Engineer: The binder covers a mostly helical surface where leucine, isoleucine and aromatic side chains lie among polar and charged ones. That surface belongs to an HPt domain-containing protein from Sphingomonadaceae.

The target sequence, possibly a single domain, is: MGQGGNSVVNWTTFGQTRSLIGNDFVKILGHYRDDAARYVVAVEQAYKLRDAVSMVRPAHTLKGDSLQFGGEALGRLAEHIEHSARRCVETQSAPDKLDAEIIRLRPLLIETLAEFERELTRSQPVPLRRPAAAGFGRKQG

The starting design, a 66-residue minibinder, is: GVSDRAVRTLELMLQFDGEYYSPSIINHVLSKFPKHEADAIGDLIAKYIAGEISREEALRRMKGLQ

Predicted structure:
Amino acid sequence: MGQGGNSVVNWTTFGQTRSLIGNDFVKILGHYRDDAARYVVAVEQAYKLRDAVSMVRPAHTLKGDSLQFGGEALGRLAEHIEHSARRCVETQSAPDKLDAEIIRLRPLLIETLAEFERELTRSQPVPLRRPAAAGFGRKQG
Amino acid sequence: GVSDRAVRTLELMLQFDGEYYSPSIINHVLSKFPKHEADAIGDLIAKYIAGEISREEALRRMKGLQ
Repeated sequence: MGQGGNSVVNWTTFGQTRSLIGNDFVKILGHYRDDAARYVVAVEQAYKLRDAVSMVRPAHTLKGDSLQFGGEALGRLAEHIEHSARRCVETQSAPDKLDAEIIRLRPLLIETLAEFERELTRSQPVPLRRPAAAGFGRKQG
Repeated sequence: GVSDRAVRTLELMLQFDGEYYSPSIINHVLSKFPKHEADAIGDLIAKYIAGEISREEALRRMKGLQ
């Protein structure tokens, strides 16, 4: 099953969530896209201000929503950020060790959404009116 | 009672780990059901997430409401 590397999307989870939501799946995924973008901005801005308290809720929600759709890499990154922010809240310290994680949020969100969009396009019926090119690639006697 | 569709919906929700649940997605899905079914699904999912009942027990209770 796995190749030992990180997987951006867990397609089993994506499919299970598509089955759960049903006909509204594309609409709800669109809501996720918009919400996730806002959470990334909120985390980035809170981190810029060294405000761990304000980081927790958007990171937590980004984690849960991303994992639910199968956005595994993004969900795990958000989980790490949430955990680190909670520790800073508990110790009353400023979050200042997450530069690499914060920089990855927006590119990883873009990559995750691109994978979802590719899957939606792949799953759509494609009307192919031209017959297979039987005269191309056929061996000729 | 509860419909076959409500039982199937609970079954699908039970495929996920408790850490994967999105309240917004759960609420959207439950909004498609009459109150008594939405309440039954929501109650059983909450107990499952809390570790109070197993997947099998949640399904058993839901099917018992049919």

How do they meet?

Analyst: The binder uses its first two helices and the loop between them. Helix 1 lies against target Gln16 and Leu20, the loop reaches from target Thr13 to Asp65 and Gln68, and helix 2 covers target Ile21, Asp24 and Ile28. All structures and outcomes here are computed predictions, with nothing measured. Each binder mutant is compared with the incumbent, the best design so far.

Engineer: What happens with p.Tyr20Ile and p.Ile25Leu?

Analyst: Predicted binding is greatly reduced. In the starting binder, loop residue Tyr20 rests against target Thr13 and Leu67 and hydrogen-bonds to Glu72, while Ile25 in helix 2 meets target Ile21, Gln68 and Phe69. Isoleucine lacks tyrosine's hydroxyl, which may matter, but the mutant has no reliable pose to inspect.

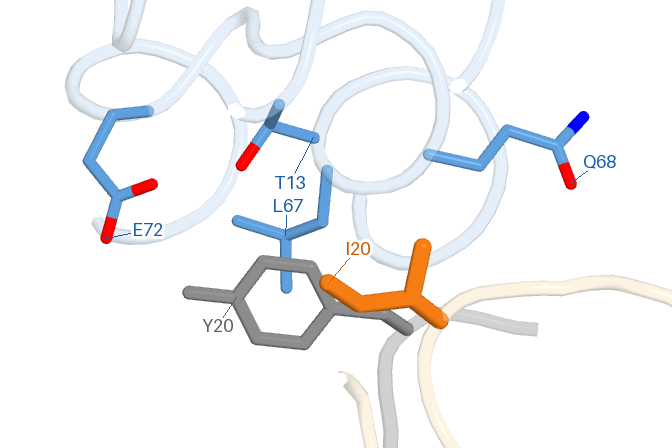
Binder p.Tyr20Ile is shown by target Thr13, Leu67 and Glu72, with the old side chain gray, the new one orange and target residues blue. Only one of the repeated predictions is pictured each time, with dashes for its possible hydrogen bonds; the text follows the consensus of the predictions, so the two can differ.

Engineer: And p.Phe16Trp with p.Lys32Gly?

Analyst: They sharply reduce predicted binding, leaving the binder's placement uncertain. Its loop residue Phe16 normally lies on target Thr13, Gln16 and Thr17, and Lys32 in helix 2 forms a salt bridge with target Asp24. Tryptophan may be too bulky, while glycine removes the charge and could loosen the helix.

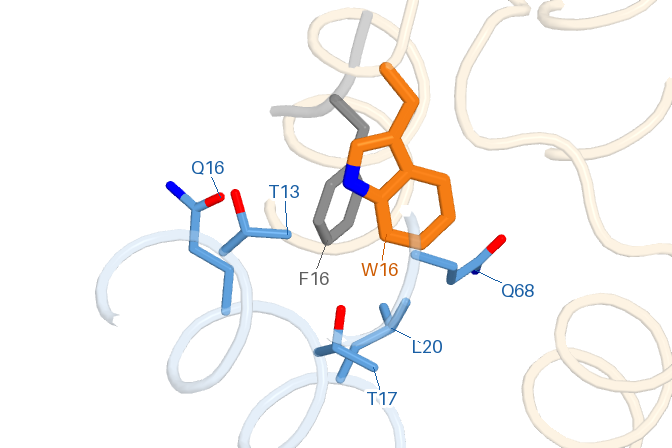
Binder p.Phe16Trp is shown near target Thr13, Gln16 and Thr17.

Engineer: What about p.Thr9Leu with p.Phe16His?

Analyst: Predicted binding is much reduced, and no dependable pose emerges. Binder Thr9, in helix 1, only grazes target Leu20. Histidine's smaller, more polar ring may replace phenylalanine poorly, though either substitution could be responsible.

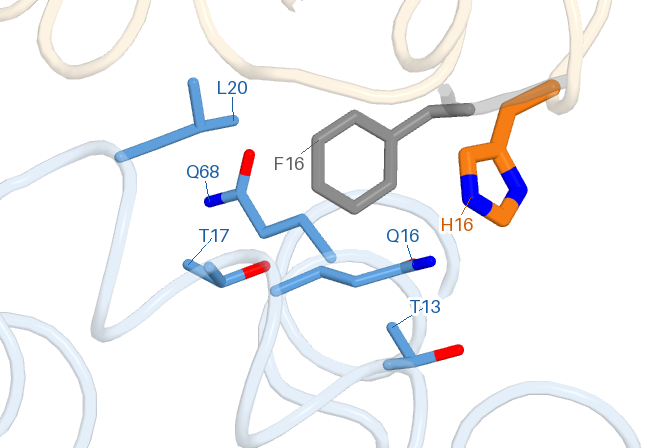
Binder p.Phe16His appears with target Thr13, Gln16 and Thr17.

Engineer: How do p.Leu12Gln and p.Ile25Val fare?

Analyst: Predicted binding is improved, and this mutant becomes the incumbent. In binder helix 1, Gln12 keeps leucine's contact with target Leu20 and adds a hydrogen bond to Ser19. The smaller binder Val25 retains isoleucine's partners. Binder Tyr20 also gains hydrogen bonds to target Arg76 and the Gln68 backbone, although binder Val29 loses target Ile21. The added polar bonds may explain the gain, but neither substitution can take sole credit.

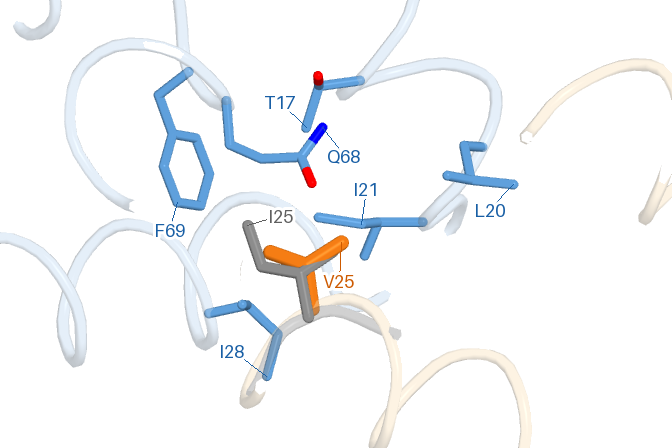
Binder p.Ile25Val is shown among target Ile21, Gln68 and Phe69.

Engineer: From that incumbent, what do p.Phe16Thr and p.Glu19Ser do?

Analyst: They greatly reduce predicted binding. The incumbent's loop residue Glu19 touches target Leu67 and pairs with Arg76, despite the like charge of target Glu79 nearby. Neither short replacement holds a steady contact, suggesting too little reach. The binder shifts, and its Gln15, in helix 1, loses a hydrogen bond to target Gln16.

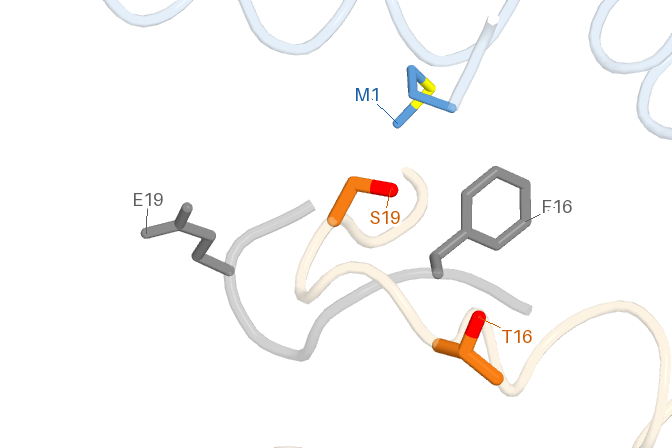
Binder p.Phe16Thr and p.Glu19Ser are shown with target Met1, the old binder overlaid on the new pose.

Engineer: What of p.Gln12Thr and p.His28Gln?

Analyst: The reduction in predicted binding is large. Binder His28, in helix 2, hydrogen-bonds to target Asp24 and leans on Ile28. Glutamine may not reproduce the ring's fit, and threonine may fall short of target Ser19, but the mutant's pose is too uncertain to tell.

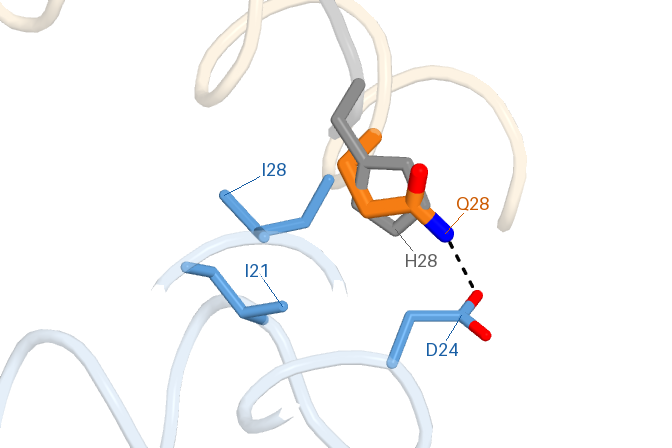
Binder p.His28Gln appears beside target Ile21, Asp24 and Ile28.

Engineer: How does the mutant with p.Gln15Ser and p.Phe16Ala compare?

Analyst: Its predicted binding is severely reduced. Unlike glutamine, binder Ser15 hardly reaches target Gln16. Binder Ala16 keeps none of phenylalanine's stable contacts, and binder Tyr20 loses interactions with target Thr13, Gln68 and Glu72. Shortening these side chains appears to unsettle the neighboring loop.

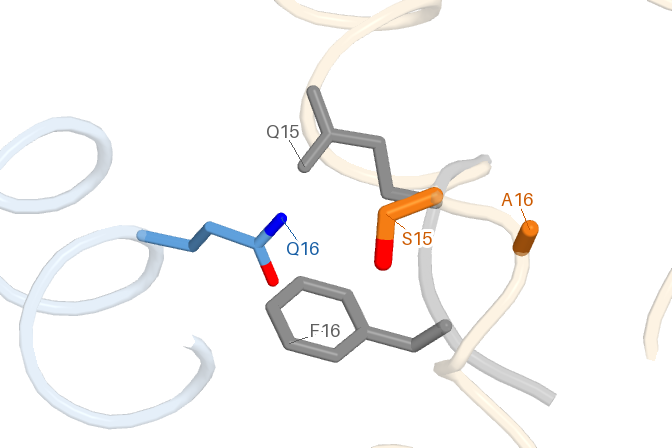
Binder p.Phe16Ala and p.Gln15Ser are shown with target Gln16, the old binder overlaid on the new pose.

Engineer: And p.Glu19Met with p.His28Arg?

Analyst: Predicted binding is strongly reduced. Methionine cannot form the salt bridge to target Arg76. Arginine could in principle pair with target Asp24, but a complementary charge does not guarantee a fit where histidine sits. The mutant has no trustworthy pose, so the loss cannot be assigned to particular contacts.

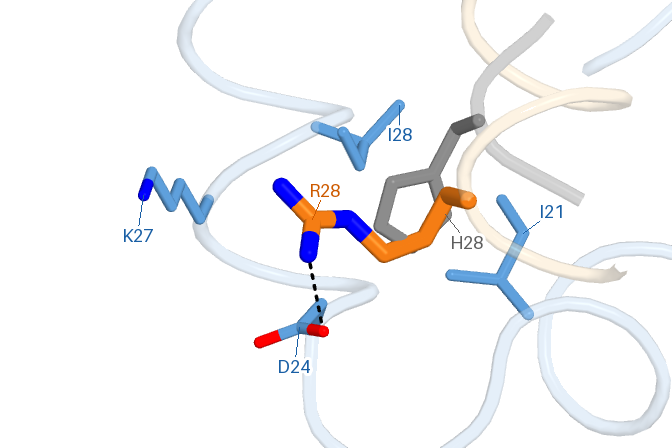
Binder p.His28Arg appears near target Asp24, Lys27 and Ile28.

Engineer: What follows from p.Thr9Tyr and p.Lys32Thr?

Analyst: This pair greatly reduces predicted binding. In the incumbent, Thr9 and Lys32 only brush the target. The new Tyr9 hydrogen-bonds to target Gln68 and the new Thr32 rests on target Asp24, but the binder moves, and its Gln12, Met13 and Gln15 all lose contacts. The new interactions seem a poor trade for the original seating of helix 1.

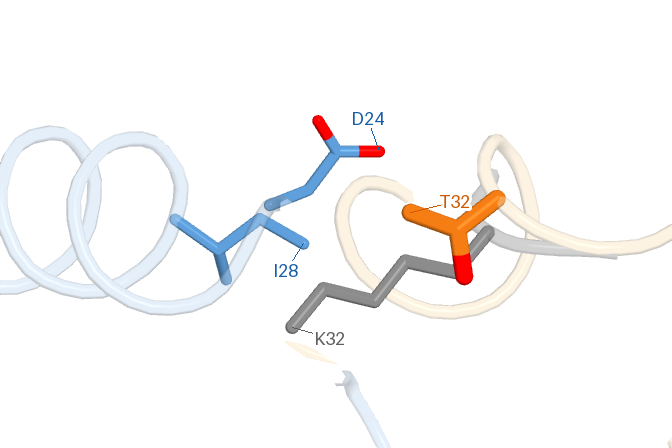
Binder p.Lys32Thr is shown with target Asp24 and Ile28, the old binder overlaid on the new pose.

Engineer: How about p.Phe16Tyr and p.Ser22Asn?

Analyst: Predicted binding is reduced. The binder's loop residue Ser22 nestles against target Asp65 and Gln68, hydrogen-bonding to both. Asparagine keeps those bonds, but the pose shifts and binder Tyr16 lies on target Gln68, away from phenylalanine's site. That site may not accommodate the added hydroxyl.

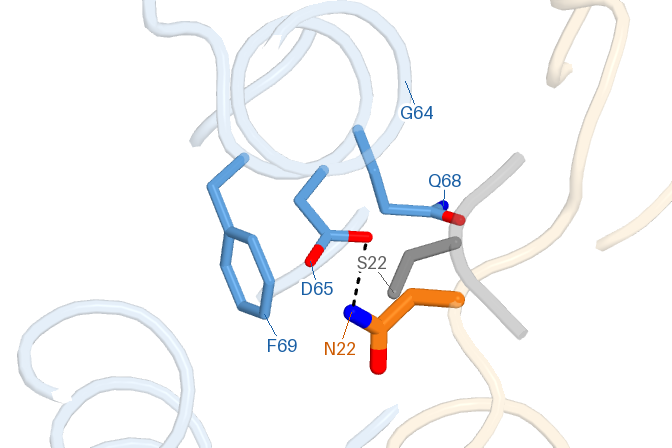
Binder p.Ser22Asn is shown by target Asp65 and Gln68.

Engineer: What do p.Gly18Pro and p.Ser24Leu give?

Analyst: They improve predicted binding, and both pass into the new incumbent. In binder helix 2, Ser24 has no steady partner, whereas leucine reaches target Ile28, His31 and Tyr32, plausibly burying nonpolar surface. Neither glycine nor proline at binder position 18 holds a target contact, but proline could help by stiffening the loop.

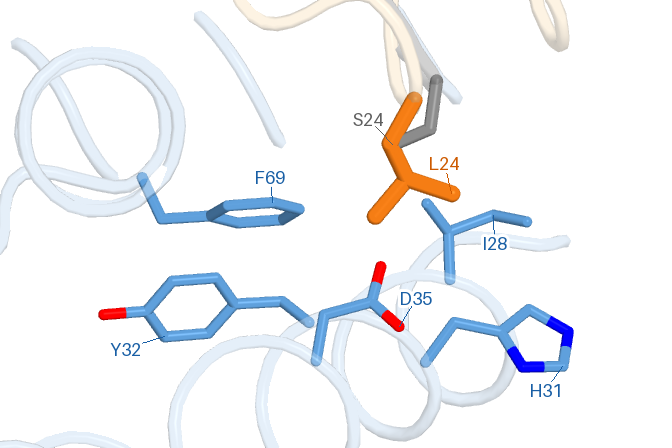
Binder p.Ser24Leu appears with target Ile28, His31 and Tyr32.

Engineer: And p.Phe16Leu with p.Tyr21Trp?

Analyst: Predicted binding is greatly reduced. Binder Leu16 keeps target Thr13 and Gln16 but misses Thr17. In the binder's loop, Tyr21 only skims target Gly64 and Gln68, while tryptophan presses on Leu20 and Gln68. Binder Tyr20 loses its backbone bond to target Gln68, suggesting a disturbed loop.

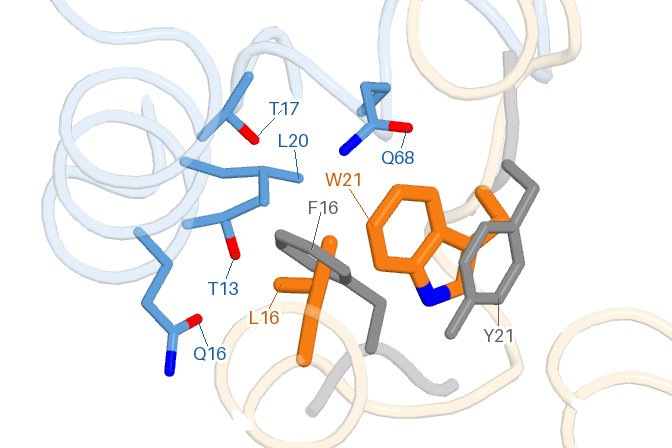
Binder p.Phe16Leu and p.Tyr21Trp are shown with target Thr13, Gln16, Thr17, Leu20 and Gln68.

Engineer: What about p.Glu19Met with p.Leu24Phe?

Analyst: That mutant has reduced predicted binding. Methionine trades the salt bridge with target Arg76 for glancing contacts. Phenylalanine keeps target Ile28 and His31 but loses Tyr32, so a flat ring may fit less well than branched leucine.

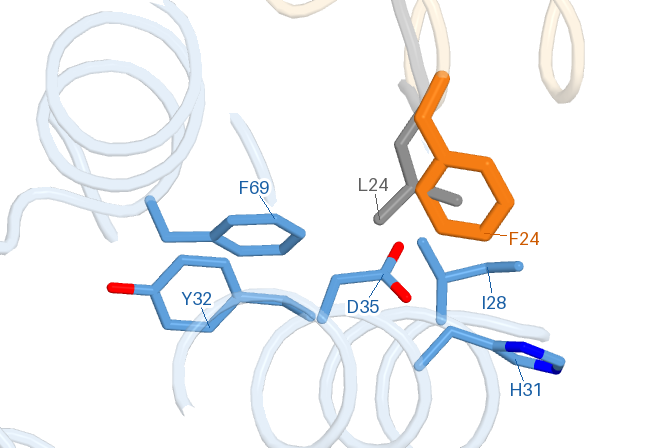
Binder p.Leu24Phe appears beside target Ile28, His31 and Tyr32.

Engineer: How do p.Gln12Arg and p.Glu19Ala compare?

Analyst: Predicted binding is reduced here too. Arginine still lies against target Leu20 but lacks the bond to Ser19, and alanine cannot pair with target Arg76. Either missing polar interaction could account for it.

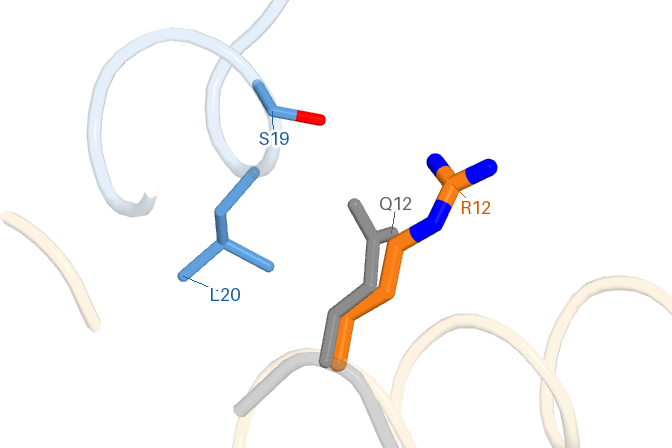
Binder p.Gln12Arg is shown with target Ser19 and Leu20.

Engineer: And p.Thr9Ser with p.Phe16Gly?

Analyst: A large reduction in predicted binding follows. Serine grazes target Leu20 just as threonine does, but glycine loses the ring's packing, and binder Gln15 lets go of target Gln16. The missing ring and a more flexible loop are the likelier causes.

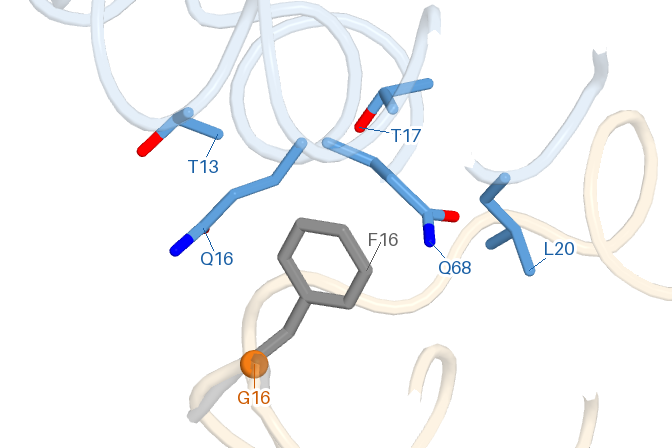
Binder p.Phe16Gly appears near target Thr13, Gln16 and Thr17.

Engineer: What happens with p.Ser22Asp and p.His28Trp?

Analyst: They sharply reduce predicted binding. Aspartate replaces serine's hydrogen bond to target Asp65 with a nearby negative charge, which probably repels it. Tryptophan retains histidine's partners, though its bulk may contribute, since binder Leu24 loses target Tyr32.

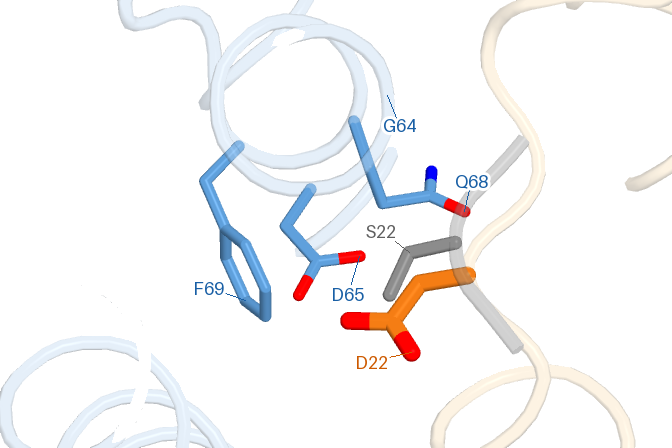
Binder p.Ser22Asp is shown beside target Asp65 and Gln68.

Engineer: What of p.Tyr21Thr and p.His28Met?

Analyst: Predicted binding is reduced. Threonine, like tyrosine, makes only light contact. Methionine rests on target Ile21 and Ile28 but gives up the hydrogen bond to Asp24, and binder Gln15 loses target Gln16. Nonpolar packing apparently does not make up for those losses.

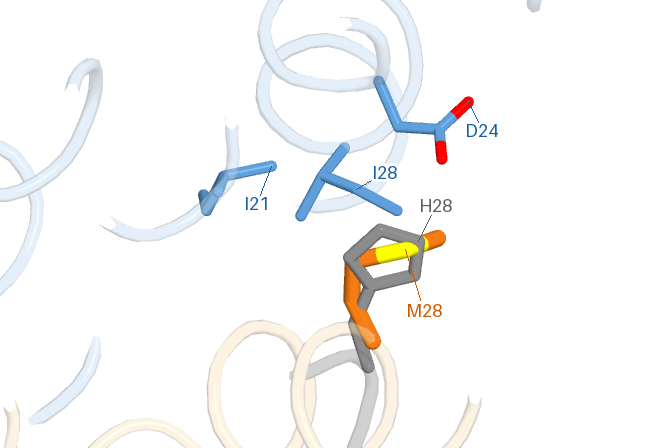
Binder p.His28Met appears with target Ile21, Asp24 and Ile28.

Engineer: How about p.Met13Ile and p.Val25Tyr?

Analyst: This pair greatly reduces predicted binding. Isoleucine loses methionine's contact with target Leu20. Tyrosine reaches target Thr17 and Leu20 but leaves Phe69, while binder Gln12 and Gln15 lose their hydrogen bonds. The large ring may be wedging helix 1 away.

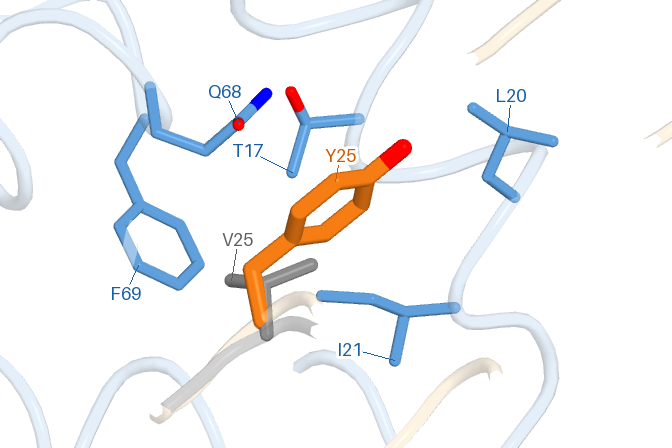
Binder p.Val25Tyr is shown among target Thr17, Leu20, Ile21, Gln68 and Phe69.

Engineer: And p.Met13Ala with p.Gln15Leu?

Analyst: Predicted binding is essentially unchanged, so the incumbent stays. Alanine still touches target Leu20, leucine lies against target Gln16 without a hydrogen bond, and binder Val25 gains target Thr17. That bond seems dispensable when packing is preserved.

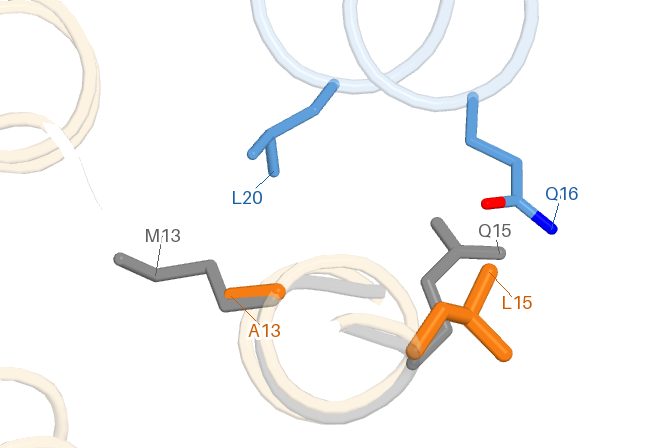
Binder p.Gln15Leu and p.Met13Ala appear with target Gln16 and Leu20.

Engineer: Which design is best overall?

Analyst: The one carrying p.Leu12Gln, p.Gly18Pro, p.Ser24Leu and p.Ile25Val. Its predicted binding is greatly improved over the start, and its interface is confidently modelled.

Its sequence is: GVSDRAVRTLEQMLQFDPEYYSPLVINHVLSKFPKHEADAIGDLIAKYIAGEISREEALRRMKGLQ

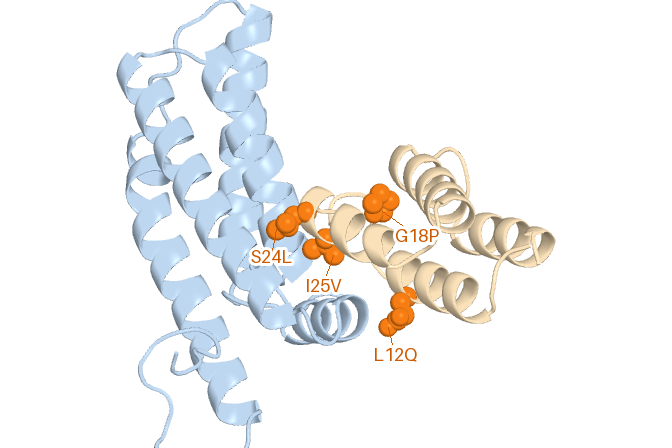
The whole final complex shows the target in pale blue and the binder in pale orange, with side chains that differ from the start as orange spheres.

Engineer: What does this target want from a binder?

Analyst: Substitutions come in pairs here, so single-position preferences are inferences. In the binder's loop, the predictions favor Phe16 against target Thr13, Gln16 and Thr17, and an acidic residue at 19 facing target Arg76. They also favor binder Tyr20 bonding to target Gln68, Glu72 and Arg76, and a small, neutral hydrogen-bonding residue at 22 beside target Asp65, with proline at binder position 18 possibly steadying the loop.

On the binder's helices, they favor Gln12 for target Ser19 and Leu20, Leu24 for the patch around target Tyr32, compact Val25 for target Ile21 and Phe69, and His28 for target Asp24 and Ile28. Binder positions 13 and 15 seem more tolerant, provided they keep their packing. The predictions disfavor replacing binder Phe16, removing the partner of target Arg76, placing an acid beside target Asp65, and adding bulk that gains local contacts while displacing others.